Biochemist: The target is 50S ribosomal protein L7 from the Terrabacteria group, possibly just one domain of it.

Target sequence: MSKHVPERMCVACRRRRPKGELLRLLLTTAGVEIDPTGKKPGRGAYVCKDSPECWEEKKLRRFAKGQAKALSEALRAFFA

Starting antibody Fv, each chain numbered sequentially: VH: EVQLQQSGPVLVKPGASVKISCKASGYDFTEAYTHWVRQSNGKSLEWIGRIKPSNGGTSYKHNFKDKASLTVDKSSSTAYMELHSLTSEDSAVYYCARGWTGYWGQGTTLTVSS VL: QAVVTQESALTTSPGETVTLTCRSSTGAVTSKNLPNWVQEKPDHLFTGLIAGTSFRMPGVPARFSGSLIGDKAALTITGAQTEDEAIYFCALFFNNLGVFGGGTKLTVL

Backbone model:
């Protein structure tokens, strides 16, 4: 049991997972950025690390809207 | 900040094997493949292969399948590439990279000389 | 097997817009090939610029942009600077295998 393992929700599959199983995305005025350190200031969102189905454009559209295609490609490259 | 720190330069004789290390920091080492690339004779880049730290799964370019062996040590966040049966044609600078060429190590110079 | 082809050299001037291209021998470059652009500066300094078609890596100046133009991946530098003089490599991903182009030497005069 770990009371120090916070959980977050994946924006793609909507499952809650330990934060360490998720990649942090940073919401900026210029769009979505990938935050591999997890420490950049700003508003965070999260996506599953080892689940390629979570990187599909259609799964990201609710969160990223018009940026979903670009984010999908970036995640596939980031994890490739 | 994402960093990949590689082991120092190596000088060996033909026929030797060497093991190059790549220590990752600033990210979850298990979240992405580690890629290996070499640059021969100052110009061309050749993709060697990649390894997934979470399960050790590998892919190699066909001409490196018998030349290189990729491994990881998750406890130290370190990727390794062992190069076998070295010849002078293997002299190059070898790089590790996180993910598909996003973050690169500083390179390890390998010189194979009689 | 797949050959990735780039211009061997291009010359531009400070303030100009220049576009580098990346072609595949197997057909049109698509987002599935995960185009990737990397800059090499003296002393083997490699910096990832673009991951996938258009995703700019953190810390990369906004003058660098990636796209698909026709059958090719493209890197556009809008308002080139003298420090952009470098060698630029394109890389494409095919069925779990990476392939680099020969690199484009960009001169900024």
């Amino acid at each position: 049991m770990s009371k120090h393992v916070p959980e977050r929700m994946c924006v793609a599959c909507r499952r809650r997972r330990p934060k360490g199983e998720l990649l942090r995305l940073l919401l900026t005025t210029a769009g979505v950025e990938i935050d591999p350190t997890g420490k950049k200031p700003g508003r965070g969102a999260y996506v599953c690390k080892d689940s390629p189905e979570c990187w599909e454009e259609k799964k990201l559209r609710r969160f990223a809207k018009g940026q979903a295609k670009a984010l999908s490609e970036a995640l596939r490259a980031f994890f490739a | 900040e994402v960093q990949l720190q590689q082991s120092g330069p190596v000088l060996v004789k033909p026929g030797a094997s060497v093991k190059i290390s790549c220590k990752a920091s600033g990210y979850d080492f298990t979240e992405a493949y580690t890629h290996w690339v070499r640059q021969s004779n100052g110009k061309s880049l050749e993709w060697i292969g990649r390894i997934k730290p979470s399960n050790g799964g590998t892919s190699y370019k066909h001409n490196f399948k018998d030349k290189a062996s990729l491994t990881v040590d998750k406890s130290s966040s370190t990727a390794y590439m062992e190069l076998h049966s070295l010849t002078s044609e293997d002299s190059a600078v070898y790089y590790c990279a996180r993910g598909w060429t996003g973050y690169w190590g500083q390179g390890t110079t390998l010189t194979v000389s009689s | 097997q797949a050959v990735v082809t780039q211009e061997s050299a291009l010359t531009t001037s400070p303030g100009e817009t220049v576009t580098l291209t990346c072609r595949s021998s197997t057909g049109a470059v698509t987002s599935k090939n995960l185009p990737n652009w990397v800059q090499e500066k003296p002393d083997h300094l490699f910096t990832g610029l673009i991951a996938g078609t258009s995703f700019r890596m953190p810390g990369v100046p906004a003058r660098f942009s990636g796209s698909l133009i026709g059958d090719k991946a493209a890197l556009t530098i809008t308002g080139a600077q003298t420090e952009d003089e470098a060698i630029y490599f394109c890389a494409l991903f095919f069925n779990n295998l990476g392939v680099f182009g020969g690199g484009t030497k960009l001169t900024v005069l």

Where is the site?

Structural biologist: It spans the final helix, including E73 to F78, the terminal A80, a strand around I34, and loops carrying P36, K49 and D50. Residues without a heavy or light label are the target's. Every structure and binding effect here is computed, not measured.

Biochemist: The first step combines heavy S54R and light T53I. The serine grazes D50, and the threonine hydrogen-bonds to E73. What happens?

Structural biologist: The predicted effect is neutral, so the starting design remains the current lead. Arginine forms a salt bridge with D50, while isoleucine keeps only the backbone hydrogen bond to E73. Gain and loss may cancel.

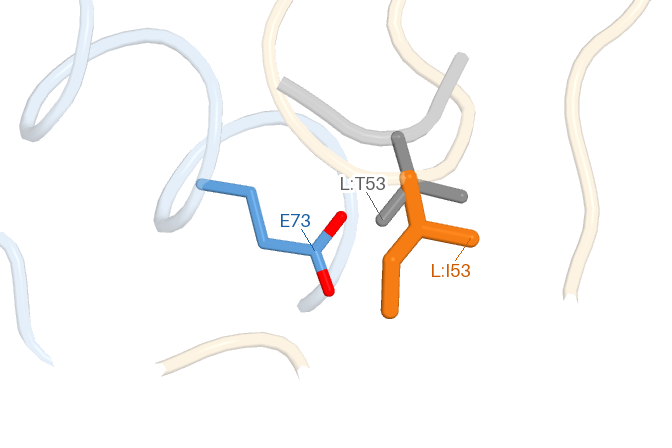
Light T53I beside target E73, with the old side chain gray, the new one orange and target residues blue. Only one of the repeated predictions is pictured each time, with dashes for its possible hydrogen bonds; only those that persist from model to model count as bonds in the text.

Biochemist: What about heavy T34I with light F55P? The threonine has no stable target contact, and the phenylalanine rests against I34 and A74.

Structural biologist: The predicted effect is positive, and both changes enter the current lead. Proline lies against A70, E73 and A74, while the isoleucine makes no lasting contact. A compact ring may suit the helix surface, but either change could be responsible.

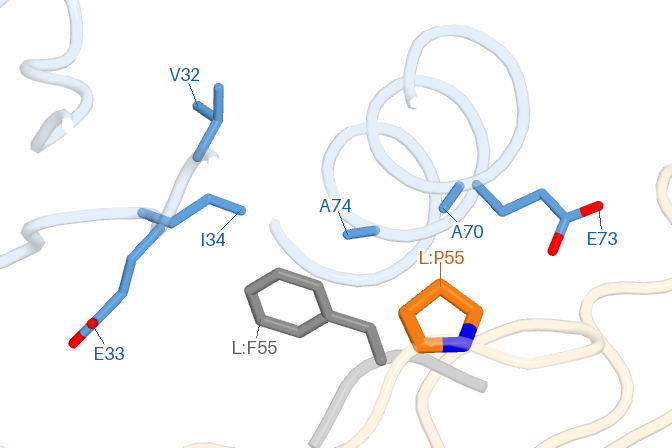
Light F55P near target I34, A70, E73 and A74.

Biochemist: Next come heavy W100V and light A51Q. The tryptophan leans on A77, with a hydrogen bond between their backbones, and the alanine skims E73, A74 and A77.

Structural biologist: That has a strongly negative predicted effect. No reliable pose emerges, so new contacts are unknown. Glutamine might crowd the helix, though valine could also contribute.

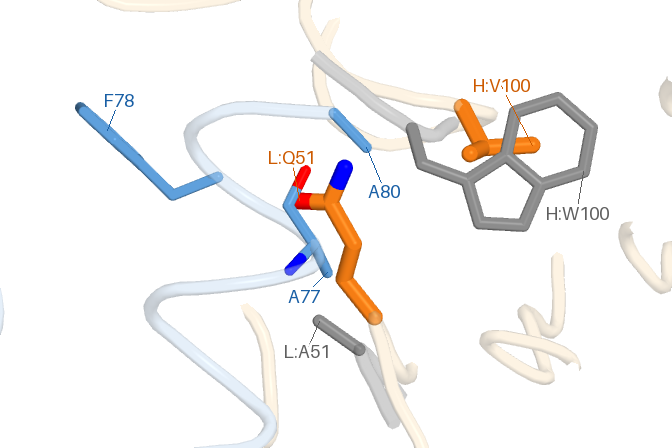
Light A51Q and heavy W100V, overlaid on the earlier design's pose, near target A77, F78 and A80.

Biochemist: And heavy E31K with light K32R? The glutamate forms a salt bridge with K49 and touches F78; the lysine brushes R76.

Structural biologist: The predicted effect is strongly negative. The new lysine hydrogen-bonds to the G20 and L22 backbones but sits near K49, and the arginine approaches R76. Heavy D28 also loses its bridge to K49. Repulsion between positive charges is the likely problem.

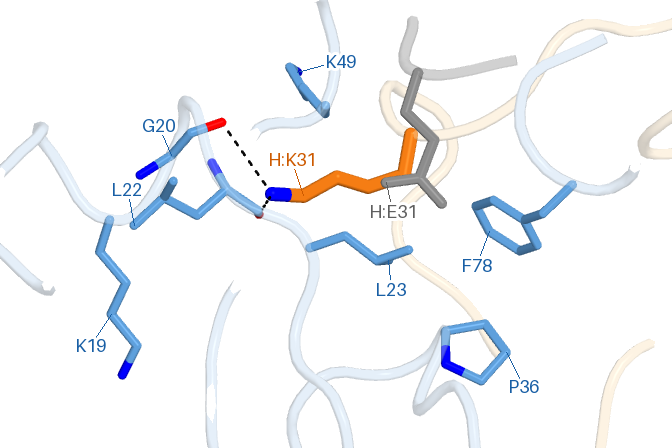
Heavy E31K near target G20, L22 and K49.

Biochemist: Now take heavy G57R and light P55Y. The glycine has no steady contact, and the proline meets A70, E73 and A74.

Structural biologist: Here the predicted effect is positive, and the current lead takes both. Tyrosine covers A74 and hydrogen-bonds to the I34 backbone, while light P58 reaches E33. Linking helix and strand may help, though the arginine, without stable contacts, could act indirectly.

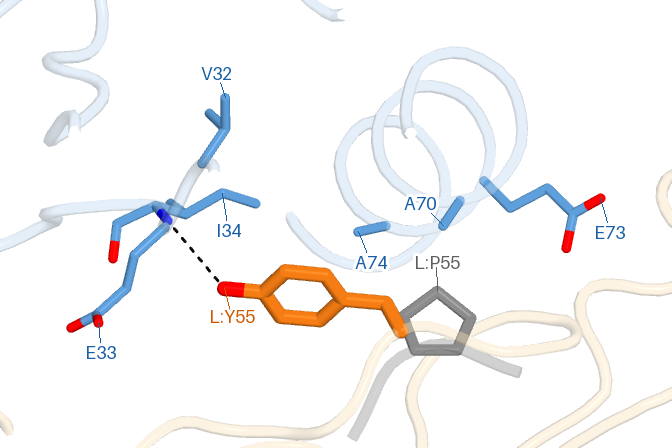
Light P55Y near target E33, I34 and A74.

Biochemist: How do heavy A32L and light G98W fare? The alanine only grazes F78 and F79, and the glycine has no consistent contact.

Structural biologist: Their predicted effect is strongly negative. Leucine meets both phenylalanines, and tryptophan contacts A80 and hydrogen-bonds to its backbone. However, heavy V2 and heavy Y27 leave P36, and heavy R98 loses its hydrogen bond to F78. The extra bulk may displace these neighbors.

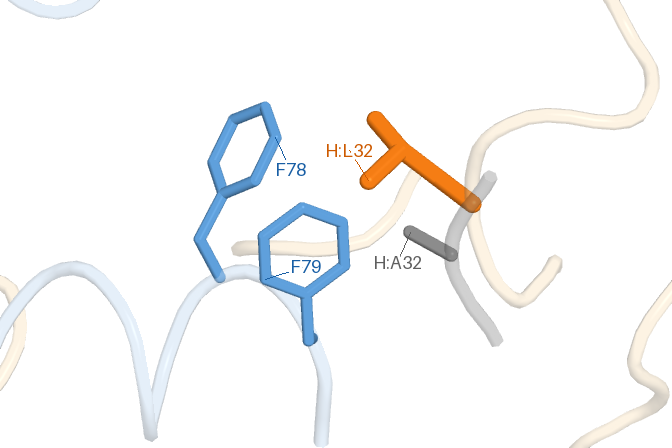
Heavy A32L beside target F78 and F79.

Biochemist: Suppose light G98W, at that same non-contacting glycine, accompanies heavy W100G, removing the ring beside A77.

Structural biologist: The predicted effect is neutral, and neither is kept. Glycine preserves the backbone hydrogen bond to A77, and the new tryptophan engages A80. The old ring seems dispensable here, although the new one may compensate.

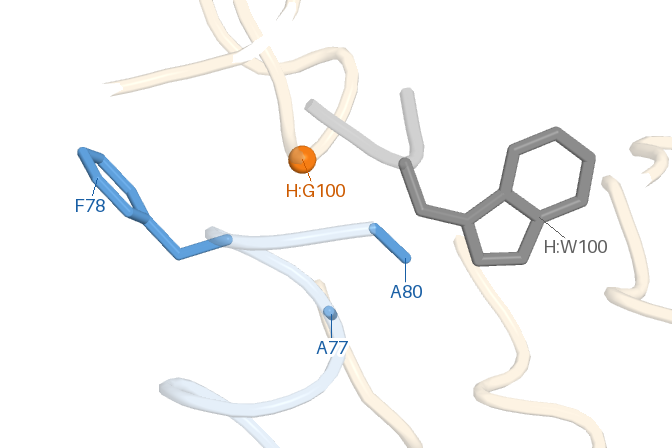
Heavy W100G near target A77, F78 and A80.

Biochemist: What of heavy D28E and light Y55F? The aspartate pairs with K49, while the tyrosine touches A74 and bonds to the I34 backbone.

Structural biologist: Together they have a strongly negative predicted effect. Glutamate scarcely reaches P36 or K49, and phenylalanine contacts I34 and A74 without the hydrogen bond. The longer acid may be misplaced for the salt bridge, though the two losses cannot be separated.

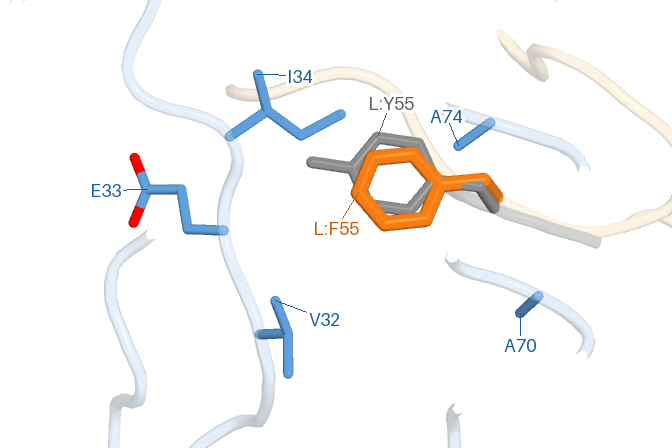
Light Y55F near target I34 and A74.

Biochemist: Consider heavy E31W with heavy Y33L. The glutamate pairs with K49, and the tyrosine lies against A80.

Structural biologist: Again the predicted effect is strongly negative. Tryptophan still touches K49 and leucine still touches A80, but the salt bridge is gone. Nonpolar contact probably cannot replace that charge pairing, and losing the tyrosine ring may also matter.

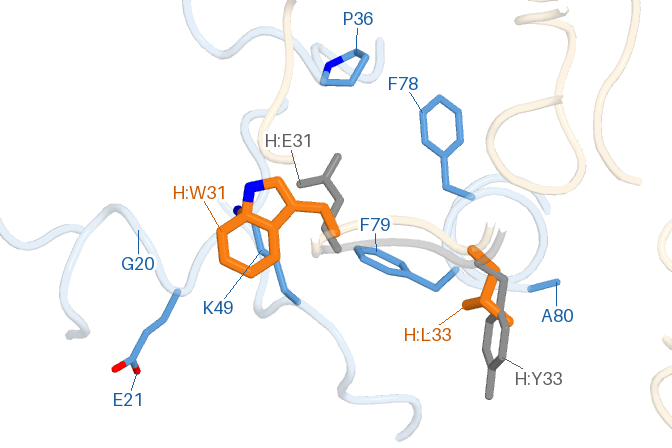
Heavy E31W and heavy Y33L near target K49, F78 and A80.

Biochemist: Then heavy W100P with light Y55F, changing the residues that hydrogen-bond to the A77 and I34 backbones?

Structural biologist: The pair's predicted effect is strongly negative. The pose shifts, leaving proline against A80 and phenylalanine against A74, and light T53 loses its bonds to E73. Proline has no backbone NH and restricts the loop, which may explain the lost A77 bond.

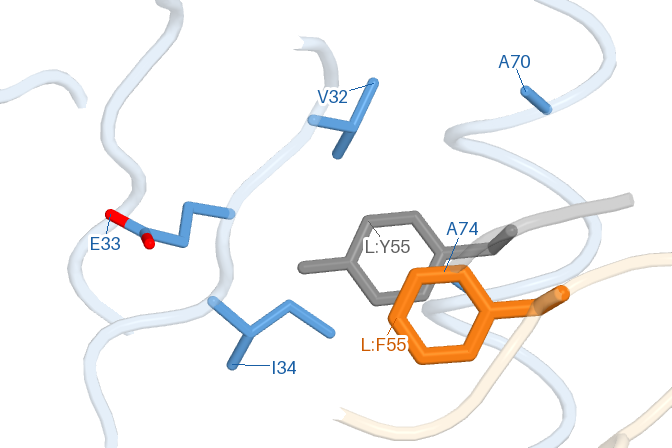
Light Y55F near target I34, A70 and A74.

Biochemist: What if light Y55F, replacing the tyrosine at I34 and A74, joins heavy A32P, whose alanine skims F78 and F79?

Structural biologist: The predicted effect is strongly negative here too. Proline meets F78, and phenylalanine meets A70 and A74, but the heavy D28 salt bridge and the heavy R98 bond to F78 disappear. Proline may reshape the first heavy-chain binding loop.

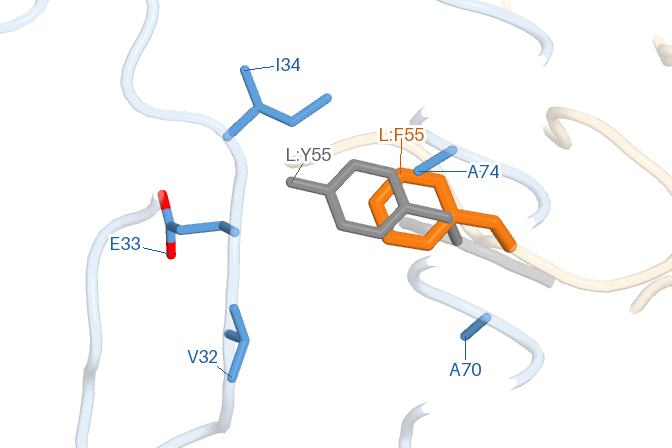
Light Y55F beside target A70 and A74.

Biochemist: How about light A51K and light G52N? The alanine brushes A74 and A77, and the glycine brushes E73 and A77.

Structural biologist: These give a strongly negative predicted effect, with no trustworthy pose. Both small residues face the helix, so there is probably little room for long or polar replacements.

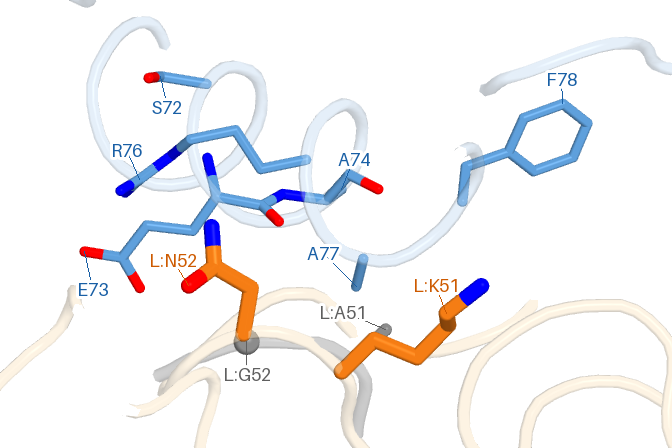
Light G52N and light A51K, overlaid on the earlier design's pose, near target E73, A74 and A77.

Biochemist: Another step pairs heavy R98Y with light G52A. The arginine touches F78 and bonds to its backbone; the glycine just reaches E73 and A77.

Structural biologist: The predicted effect is neutral, leaving the current lead unchanged. Tyrosine rests on F78 and alanine on E73. Hydrogen bonds to F78, A77 and E73 are lost, perhaps offset by added packing around F78 and A80.

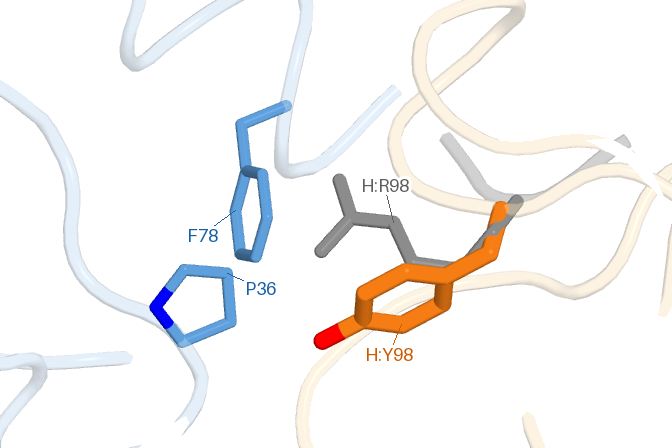
Heavy R98Y near target P36 and F78.

Biochemist: And heavy G26F with heavy Y103W? The glycine grazes P36 and T37, and the tyrosine grazes P36 and F78.

Structural biologist: This is also neutral in predicted effect, and neither carries forward. Phenylalanine stays peripheral, while tryptophan settles against P36 and F78. That edge apparently accepts larger rings without an evident gain.

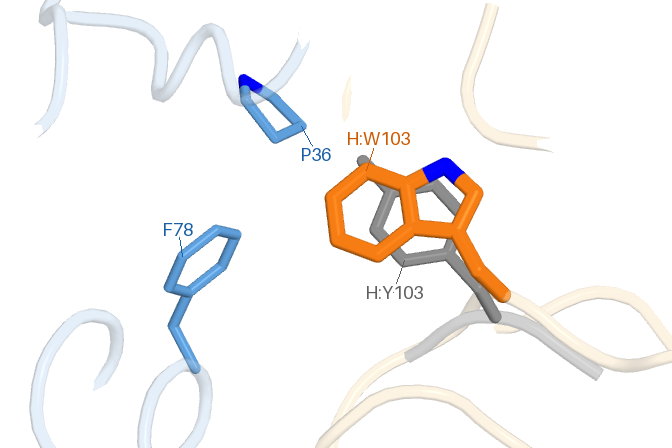
Heavy Y103W beside target P36 and F78.

Biochemist: What about heavy G26Y, at that glycine near P36 and T37, with light Y55F, replacing the tyrosine at I34 and A74?

Structural biologist: The predicted effect is positive, and both join the current lead. Phenylalanine nestles among I34, A70, L71 and A74, while the new tyrosine hardly contacts the target. That hydrophobic fit may help, but neither change is isolated. The earlier losses with light Y55F now seem more likely to reflect its partners.

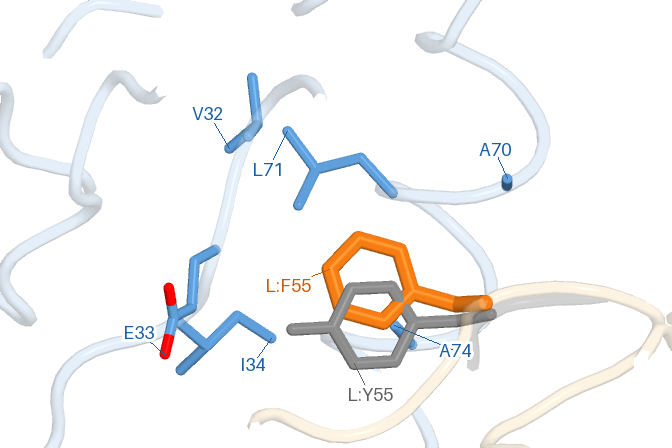
Light Y55F among target I34, A70, L71 and A74.

Biochemist: Take heavy T101L with light F55Y. The threonine has no stable contact, and the phenylalanine occupies that hydrophobic patch.

Structural biologist: The predicted effect is neutral, so the current lead stands. Leucine makes no lasting contact, and tyrosine trades A70 and L71 for the I34 backbone bond. Either ring seems acceptable.

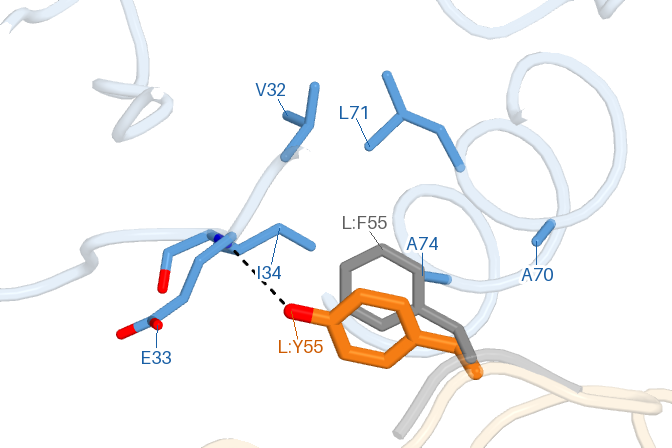
Light F55Y near target I34, A70, L71 and A74.

Biochemist: And heavy E31D with light G98W? The glutamate pairs with K49, and the glycine has no steady contact.

Structural biologist: Their predicted effect is negative. Aspartate keeps the salt bridge and touches L23, and tryptophan engages A80. But heavy H35 and heavy R98 lose their hydrogen bonds to A80 and F78. The shorter acid or the bulky ring may disturb that network.

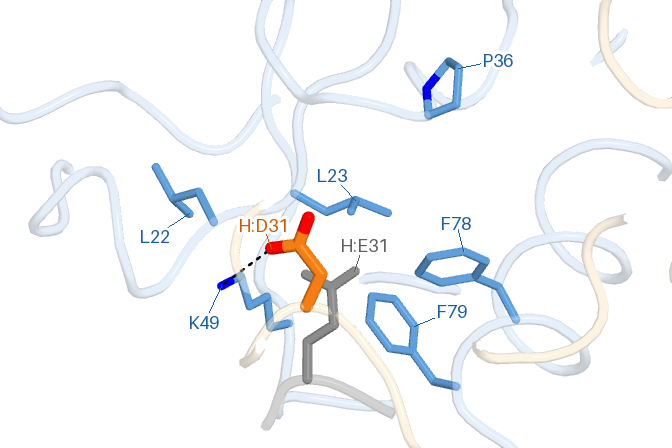
Heavy E31D near target L23, K49 and F78.

Biochemist: Which design comes out best overall?

Structural biologist: The current lead, carrying heavy G26Y, heavy T34I and heavy G57R, with light F55 restored.

Final sequence: VH: EVQLQQSGPVLVKPGASVKISCKASYYDFTEAYIHWVRQSNGKSLEWIGRIKPSNGRTSYKHNFKDKASLTVDKSSSTAYMELHSLTSEDSAVYYCARGWTGYWGQGTTLTVSS VL: QAVVTQESALTTSPGETVTLTCRSSTGAVTSKNLPNWVQEKPDHLFTGLIAGTSFRMPGVPARFSGSLIGDKAALTITGAQTEDEAIYFCALFFNNLGVFGGGTKLTVL

Its modelled interface is confident, and the predicted effect relative to the start is strongly positive. None of the three new side chains makes firm target contact, so direct contacts do not explain the gain.

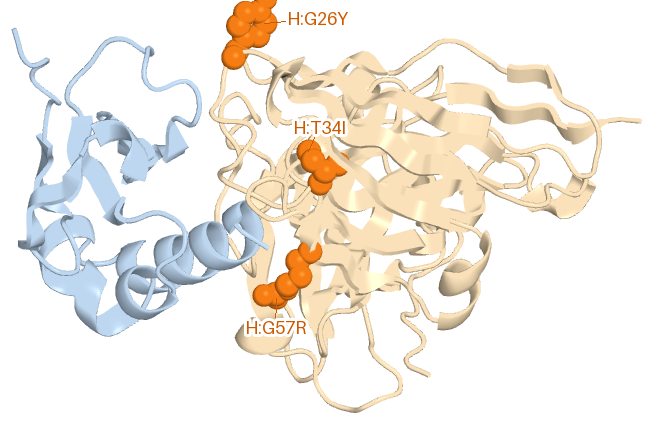
The final complex, with the target pale blue, the binder pale orange and side chains differing from the start as orange spheres.

Biochemist: So what does this target want from a binder?

Structural biologist: The predictions favor acids facing K49, specifically heavy D28 and heavy E31, with heavy K52 opposite D50. They favor a ring at light 55 against A74 and its neighbors, and small residues at light 51 and 52 and heavy 32.

In the best model, light T53 hydrogen-bonds to E73, while heavy W100, heavy R98 and heavy H35 bond to the backbones of A77, F78 and A80. Aromatic side chains at heavy 27, 33 and 103 cover P36, A80 and F78.

Since changes come in pairs, individual blame is uncertain. Still, the predictions argue against positive charge beside K49 or R76, proline at heavy 32 or 100, and bulk that adds contacts while displacing existing ones.